# Fitting a nanobody to a bacterial zinc-finger protein

The target is a transcription factor zinc-finger domain-containing protein from a Planctomycetota bacterium, possibly a single domain of it: MAKPFLIYVKQCPVCGDGLCRVRVCHDLQRGRLTGCILCDECETVWTDPTLKQKFLRGKVEGTPCCPDCGQSLWEPNSHWADIPEVCLLGWYDSVQIVRKENRDQIV

The starting nanobody: QVQLQESGGGLVQPGGSLRLSCAASGSISSNYIMGWYRQTPGNQRELVATIHSDGRTFYADSLKGRFTISRENAENTVYLQMNSLKPEDTAIYYCKYLERSAKRKFHIYWGQGTQVTVSS

In silico complex, binder last:
């Protein structure tokens, strides 16, 4: 079921088409979660909402990888952050939060 | 390490009320979120309500003000007051404690869950 909110920093400065959204990866072995920024189209990864320091991305050949544990950011243990997670990360004031009118209209 | 102790679940008639509590003990962070998620069979856990250590609260829109999360003074105990309960609120309610451990890094702790059943 789609989330009721879309949470993003801004339109992707790399591809211009996607939104840079907050992604969370979960390293089950260490019990640790890591927040990062992932473009939902070109899959460029950044470590924080300033969008200045890139991580390795797989938009051409591979998959985008978690900056902490290296797992794919599309694995089942990764998810788009919810509002409480964004707040805990200290990124609440760095994102736009948009209520979705229809779950099929996620941009 | 953090341990969570949940209480307050049970069986209640439609329109009734319940108050859930969750006490966190152990090494408690100064930067955390505590709250409640709920789960029905075959579905993922969904947000109900959370409260940040700075006092900010977050609620699922579907609750429409029927539930109130609160924290008792400087204690590490949170409460979920659930009013005007409906059969759709029937679920296992899980306490969640989420703490930031470093830049970009955080940990999740879950309680064992408490059953809330709303039926006549």
């Amino acid at each position: 079921m789609a989330k009721p909110f879309l949470i993003y920093v801004k339109q992707c400065p790399v591809c211009g088409d996607g939104l840079c959204r907050v992604r969370v990866c979960h390293d089950l072995q260490r019990g640790r979660l890591t927040g990062c920024i992932l473009c939902d189209e070109c899959e460029t990864v950044w470590t924080d909402p300033t969008l200045k320091q890139k991580f390795l991305r797989g938009k051409v050949e591979g998959t985008p990888c978690c900056p902490d544990c290296g797992q794919s950011l599309w694995e089942p243990n990764s998810h788009w952050a919810d509002i409480p997670e964004v707040c805990l990360l200290g990124w609440y004031d760095s994102v736009q939060i948009v209520r979705k009118e229809n779950r099929d209209q996620i941009v | 390490q953090v341990q969570l102790q949940e209480s307050g679940g049970g069986l209640v008639q439609p329109g009734g009320s319940l108050r859930l509590s969750c006490a966190a003990s152990g090494s408690i962070s100064s930067n955390y979120i505590m709250g409640w998620y709920r789960q029905t069979p075959g579905n993922q856990r969904e947000l109900v309500a959370t409260i940040h250590s700075d006092g900010r609260t977050f609620y699922a829109d579907s609750l429409k003000g029927r539930f109130t999360i609160s924290r008792e003074n400087a204690e590490n105990t949170v409460y979920l007051q659930m009013n005007s309960l409906k059969p759709e609120d029937t679920a296992i309610y899980y306490c969640k404690y989420l703490e930031r451990s470093a830049k970009r890094k955080f940990h999740i702790y879950w309680g064992q869950g408490t059953q809330v059943t709303v039926s006549s």

The site combines a helical stretch of the target, around Pro84 to Leu89, with a strand running from Gly31 to Gly35. Numbering is sequential along each chain, not an antibody scheme. All structures and binding effects here are computed, not measured.

Each step alters the reference, meaning the best nanobody so far. Swapped residues belong to the nanobody, and the residues they touch belong to the target.

## Against the target's helix

What does proline do in place of Leu98, which rests on the target's Leu88?

Prediction: It is expected to reduce affinity sharply, and no reliable complex emerges. Proline probably distorts the backbone at the base of CDR3.

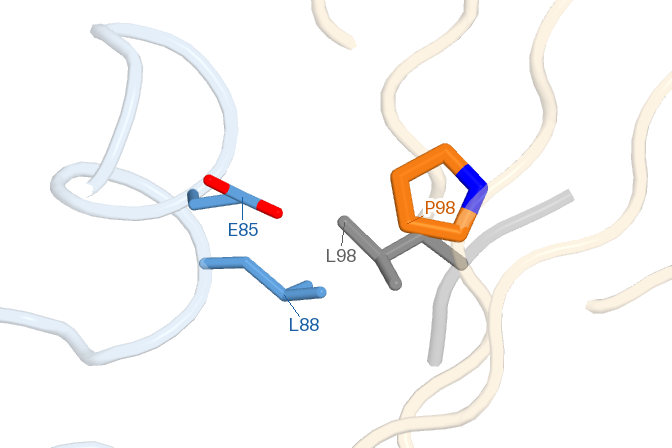
Proline in place of Leu98 near the target's Glu85 and Leu88, with the old side chain gray, the new one orange and target residues blue. Throughout, dashed lines are the polar contacts of just the one model drawn; the description keeps to bonds found in a majority of the models.

How about tyrosine in place of Phe58, with glutamate in place of His107? Phe58 lies against Ile83, Pro84 and Cys87, and His107 against Arg32.

Prediction: Affinity is expected to stay similar, so the reference stands. Tyr58 keeps only Ile83, and Glu107 still meets Arg32. Gains and losses elsewhere may cancel.

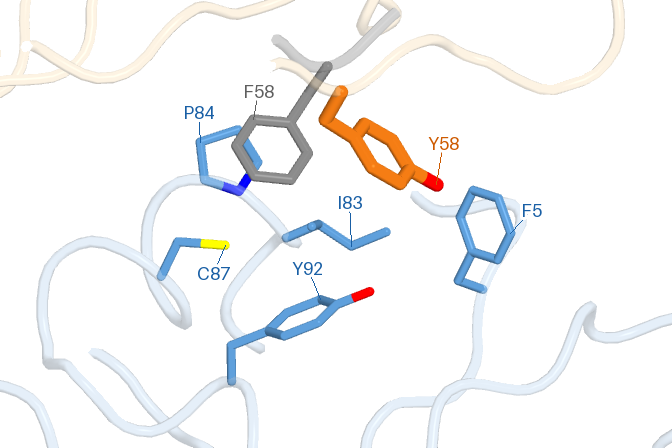
Tyrosine in place of Phe58, with the target's Ile83, Pro84 and Cys87.

What follows from lysine in place of Ile33, which touches Pro84 and Leu88, plus leucine in place of Phe58, which covers Ile83, Pro84 and Cys87?

Prediction: The pair is expected to reduce affinity greatly. No dependable pose remains, and either swap could be responsible.

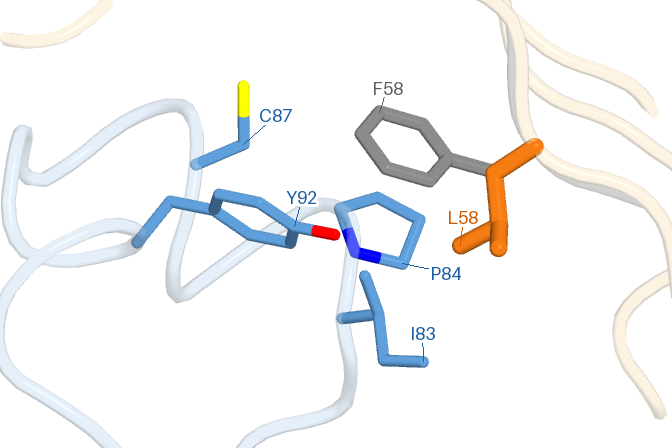
Leucine in place of Phe58, overlaid on the earlier pose, near the target's Ile83, Pro84 and Cys87.

And arginine alone in place of Ile33, against the same Pro84 and Leu88?

Prediction: A large drop in affinity is expected, again without a credible pose. A long, positive side chain seems ill suited to this nonpolar spot.

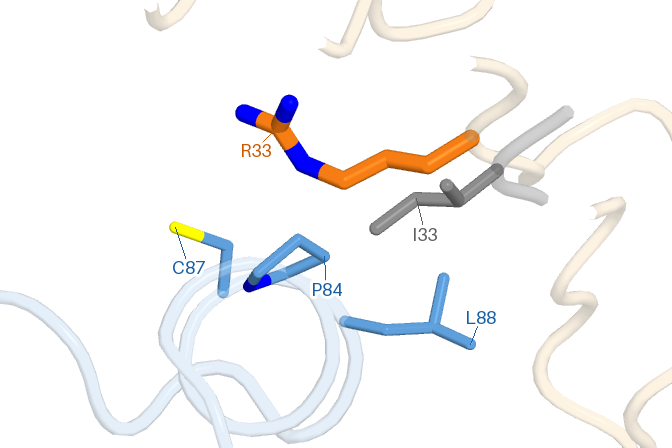
Arginine in place of Ile33, with the target's Pro84, Cys87 and Leu88.

## CDR3 and the loop beside it

What happens with threonine in place of Lys105, which forms a salt bridge with Asp68 but also presses against the positive Arg32?

Prediction: This swap is expected to enhance affinity greatly, and it becomes the reference. Thr105 contacts Arg32 and Thr34, while the nanobody's Ile33 picks up Cys87. Relief from charge repulsion probably outweighs the lost salt bridge.

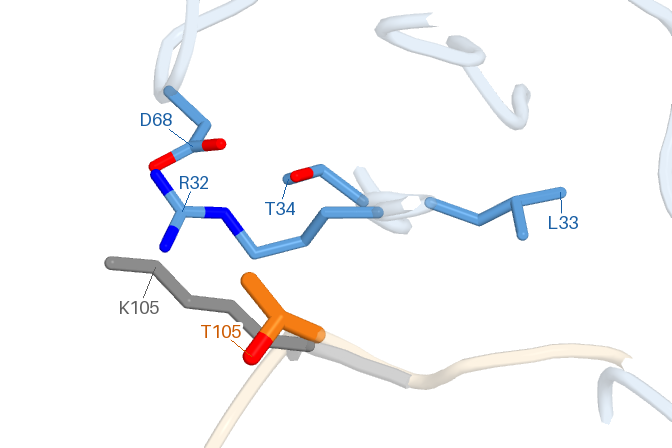
Threonine in place of Lys105, with the target's Arg32, Thr34 and Asp68.

What about isoleucine in place of Ser101, which has no lasting target contact?

Prediction: Little change in affinity is expected, and the serine stays. Ile101 only grazes Arg32, likely burying little of its greasy surface.

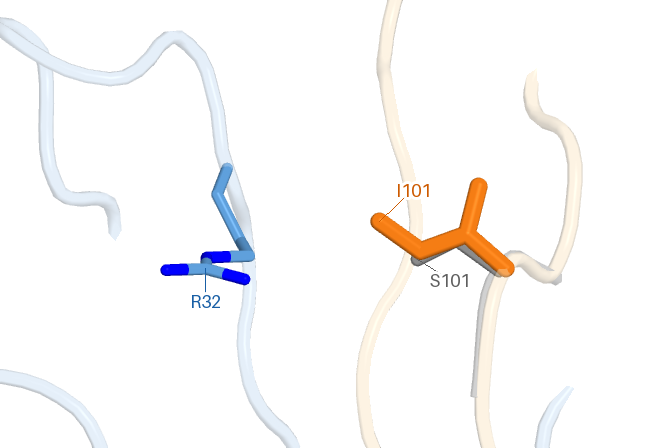
Isoleucine in place of Ser101, near the target's Arg32.

How does the design take glycine in place of Lys103 and tyrosine in place of Arg104? Lys103 brushes Leu89, while Arg104 touches Thr47 and shares a backbone hydrogen bond with Gly35.

Prediction: Together they are expected to enhance affinity, and both join the reference. Gly103 makes no regular contact. Tyr104 keeps the backbone bond and settles against Asp48, Leu89 and Trp91, and the nanobody's Arg100 gains packing on Leu89. The ring may suit that largely nonpolar patch, though this step cannot divide the credit.

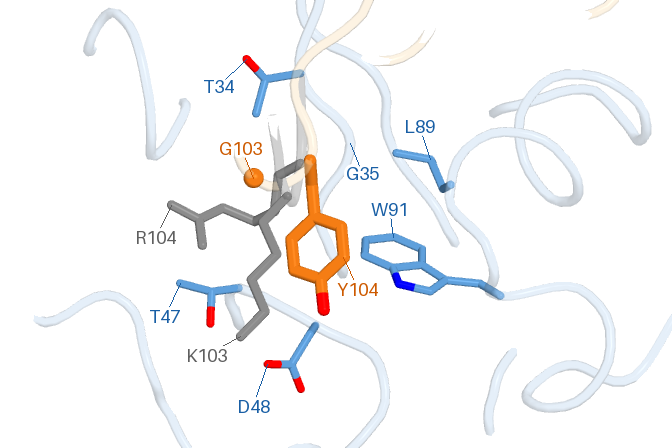
Tyrosine in place of Arg104 and glycine in place of Lys103, with the target's Gly35, Asp48, Leu89 and Trp91.

What does aspartate do in place of Asn31, a CDR1 residue that just reaches Leu88?

Prediction: Affinity is expected to hold level, leaving the reference as it is. Asp31 is equally peripheral, so its charge probably matters little.

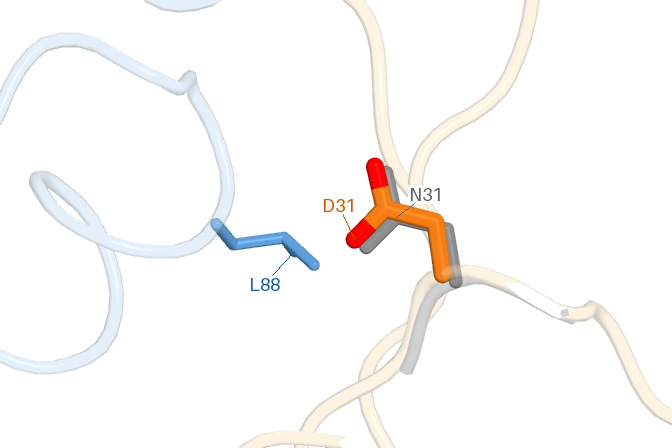
Aspartate in place of Asn31, near the target's Leu88.

And valine in place of that same Asn31, together with leucine in place of Arg100? Arg100 lies along Leu88 and Leu89 and hydrogen-bonds to the Leu89 backbone.

Prediction: This combination is expected to reduce affinity steeply, with no trustworthy pose. Leucine's side chain cannot make that bond, a plausible cause, but Val31 may contribute.

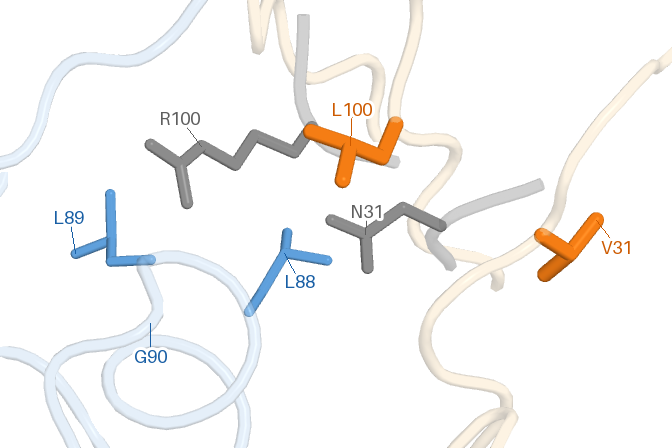
Leucine in place of Arg100 and valine in place of Asn31, overlaid on the earlier pose, near the target's Leu88 and Leu89.

What comes of isoleucine in place of Tyr104, whose ring meets Asp48, Leu89 and Trp91?

Prediction: It is expected to reduce affinity. Ile104 retains Trp91 and the Gly35 bond, but trades Asp48 and Leu89 for Thr34, Thr47 and Pro67. Being hydrophobic is apparently not enough.

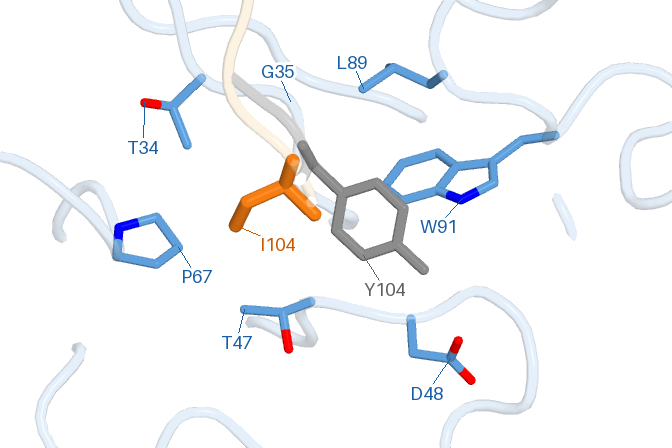
Isoleucine in place of Tyr104, with the target's Thr47, Pro67, Leu89 and Trp91.

What about returning to arginine in place of Tyr104, on that same patch?

Prediction: Lower affinity is expected here too, although Arg104 adds a salt bridge to Asp68 and another hydrogen bond to Gly35. Like isoleucine, it misses Asp48 and Leu89. With Gly103 held constant, this suggests the tyrosine itself helps.

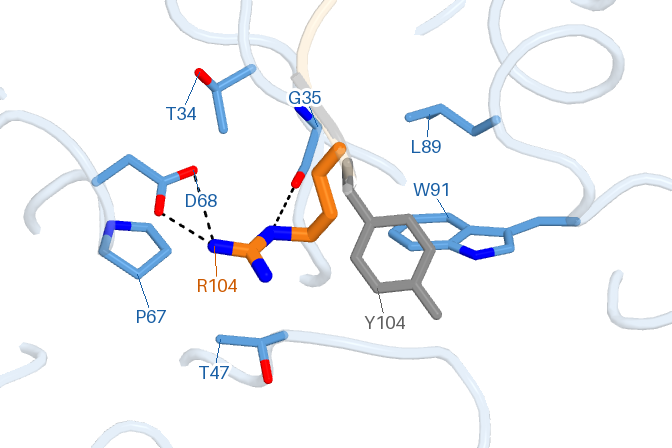
Arginine in place of Tyr104, with the target's Gly35, Asp68, Leu89 and Trp91.

How does serine fare in place of Thr105, now resting on Thr34?

Prediction: It is expected to leave affinity about the same, and threonine remains. Ser105 touches Arg32 and hydrogen-bonds to Thr34. Either small, neutral residue seems to serve.

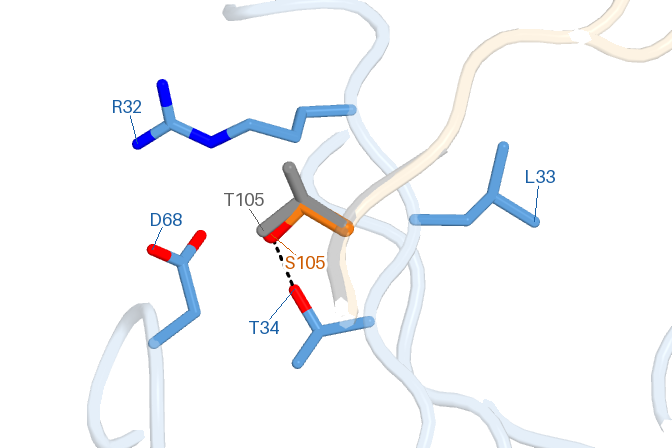
Serine in place of Thr105, with the target's Arg32 and Thr34.

## The helical face and its edges

What happens with methionine in place of Leu98, whose partner is Leu88?

Prediction: The swap is expected to enhance affinity and is carried forward. Met98 keeps Leu88 and adds Pro84 and Glu85. Its longer, flexible chain probably fills the space along the helix better.

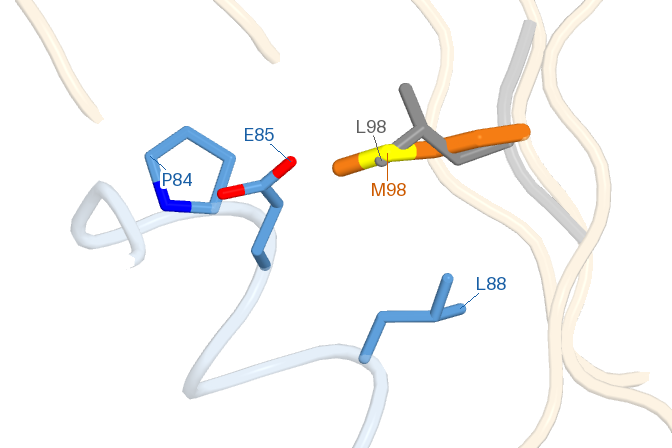
Methionine in place of Leu98, with the target's Pro84, Glu85 and Leu88.

What about valine in place of Phe58, which now spans Ile83, Cys87 and Tyr92?

Prediction: No clear shift in affinity is expected, so Phe58 stays. Val58 holds only Ile83, while the nanobody's Arg56 takes up Tyr92. A ring appears optional here.

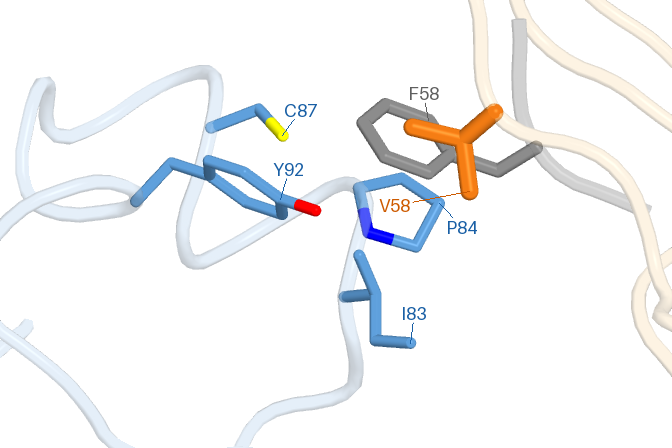
Valine in place of Phe58, with the target's Ile83, Cys87 and Tyr92.

And leucine in place of Arg56, which skims Cys87 and Tyr92?

Prediction: Expected affinity hardly moves, and the swap is dropped. Leu56 only brushes Cys87, probably too lightly to matter.

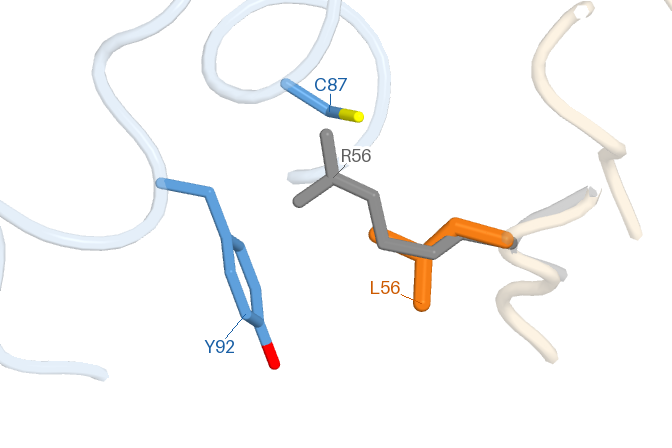
Leucine in place of Arg56, near the target's Cys87 and Tyr92.

What does valine do in place of Arg100, with its hold on Leu88 and Leu89?

Prediction: It is expected to reduce affinity severely. Val100 keeps Leu88 but loses both the packing and the backbone bond at Leu89, and the nanobody's Leu47 leaves Pro84. Arginine's reach and hydrogen-bonding tip both seem to count.

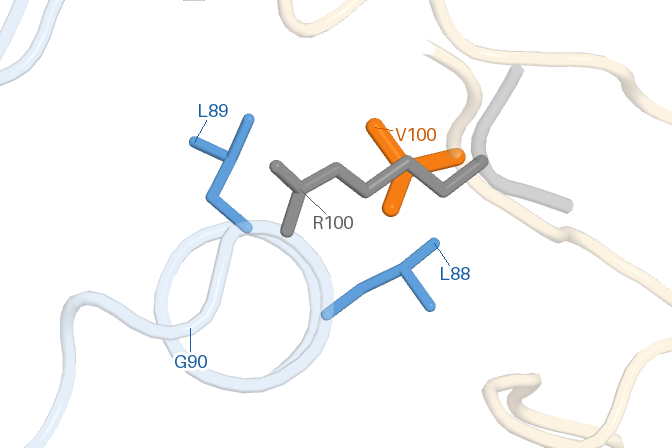
Valine in place of Arg100, with the target's Leu88 and Leu89.

How about tryptophan in place of Ile33, nestled among Pro84, Cys87 and Leu88?

Prediction: Affinity is expected to fall. Trp33 keeps those partners and hydrogen-bonds to the Pro84 backbone, but the nanobody's Leu47 loses Pro84, and its His52 and Phe58 lose Cys87. The bulky ring likely crowds its neighbors off the helix.

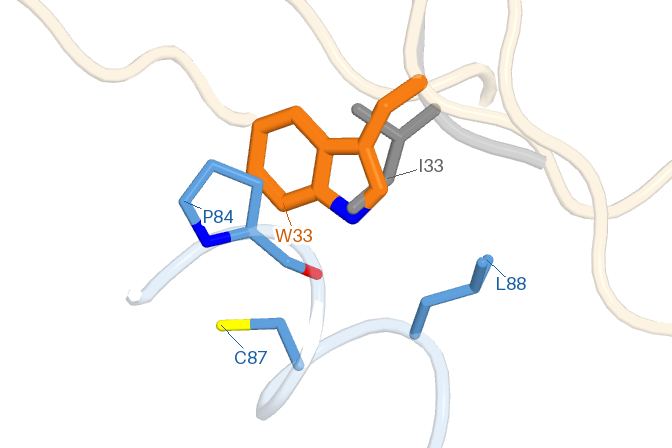
Tryptophan in place of Ile33, with the target's Pro84, Cys87 and Leu88.

What follows from alanine in place of Ile108, which leans on Leu33?

Prediction: Affinity is expected to remain comparable, and the reference is unchanged. Ala108 hardly reaches Leu33 and the nanobody's Met98 loses Leu88, so this packing looks dispensable.

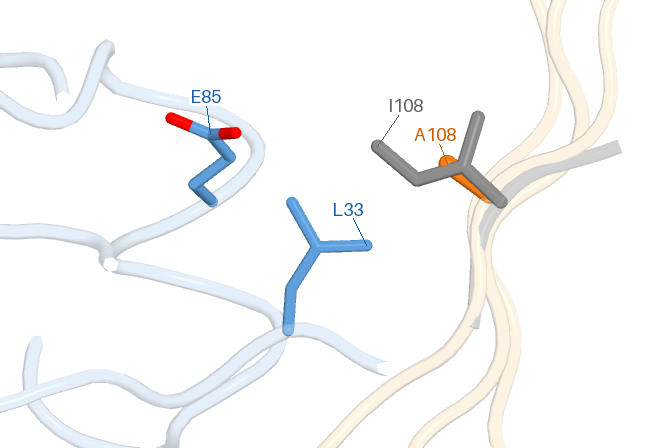
Alanine in place of Ile108, with the target's Leu33 and Glu85.

And aspartate in place of Ile33, amid Pro84, Cys87 and Leu88?

Prediction: It is expected to have little effect on affinity, and isoleucine stays. Asp33 only skims Pro84 and Leu88, while the nanobody's His52 gains Leu88. Given arginine and tryptophan, compactness may matter more here than greasiness.

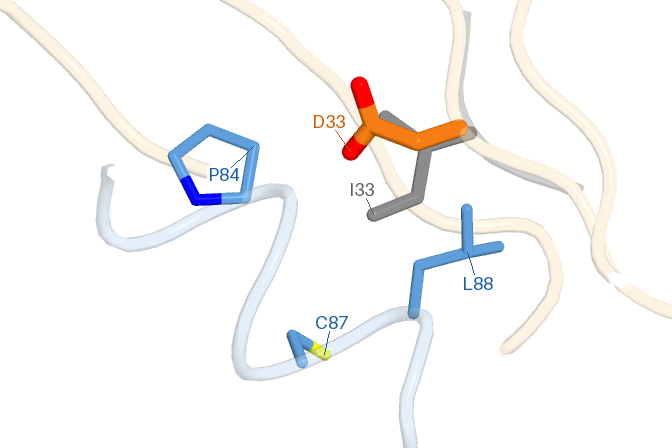
Aspartate in place of Ile33, with the target's Pro84, Cys87 and Leu88.

## What this target wants

The best design carries Met98, Gly103, Tyr104 and Thr105, and is expected to bind far more tightly than the start: QVQLQESGGGLVQPGGSLRLSCAASGSISSNYIMGWYRQTPGNQRELVATIHSDGRTFYADSLKGRFTISRENAENTVYLQMNSLKPEDTAIYYCKYMERSAGYTFHIYWGQGTQVTVSS

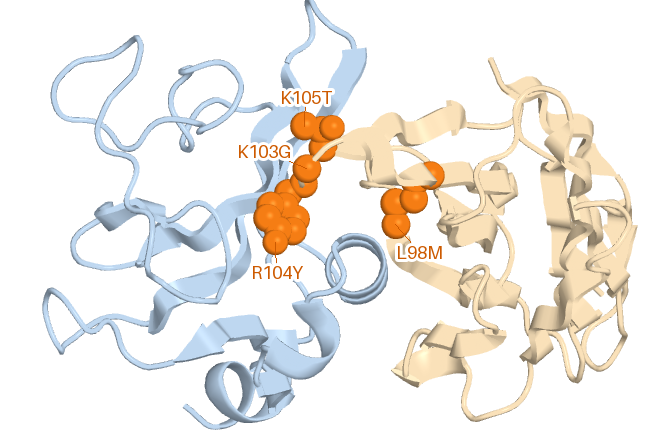
The final complex, with the target pale blue, the nanobody pale orange and changed side chains as orange spheres.

The predictions favor a CDR3 that grips both helix and strand. That means flexible, nonpolar methionine at 98, arginine at 100 to reach the target's Leu89 backbone, tyrosine at 104 against its Leu89 and Trp91, and a small, neutral residue at 105 beside its Arg32.

The nanobody's Phe106 bridges both surfaces, and its framework Tyr37 and Asp61 bond to the target's Asp82 and Arg99, though none of these three was varied. Binder positions 56, 58, 101 and 108 appear more forgiving.

The models argue against proline at 98, short nonpolar residues at 100, lysine at 105, and long or bulky side chains at 33. An extra salt bridge or hydrogen bond is not predicted to pay when it comes with repulsion or lost packing.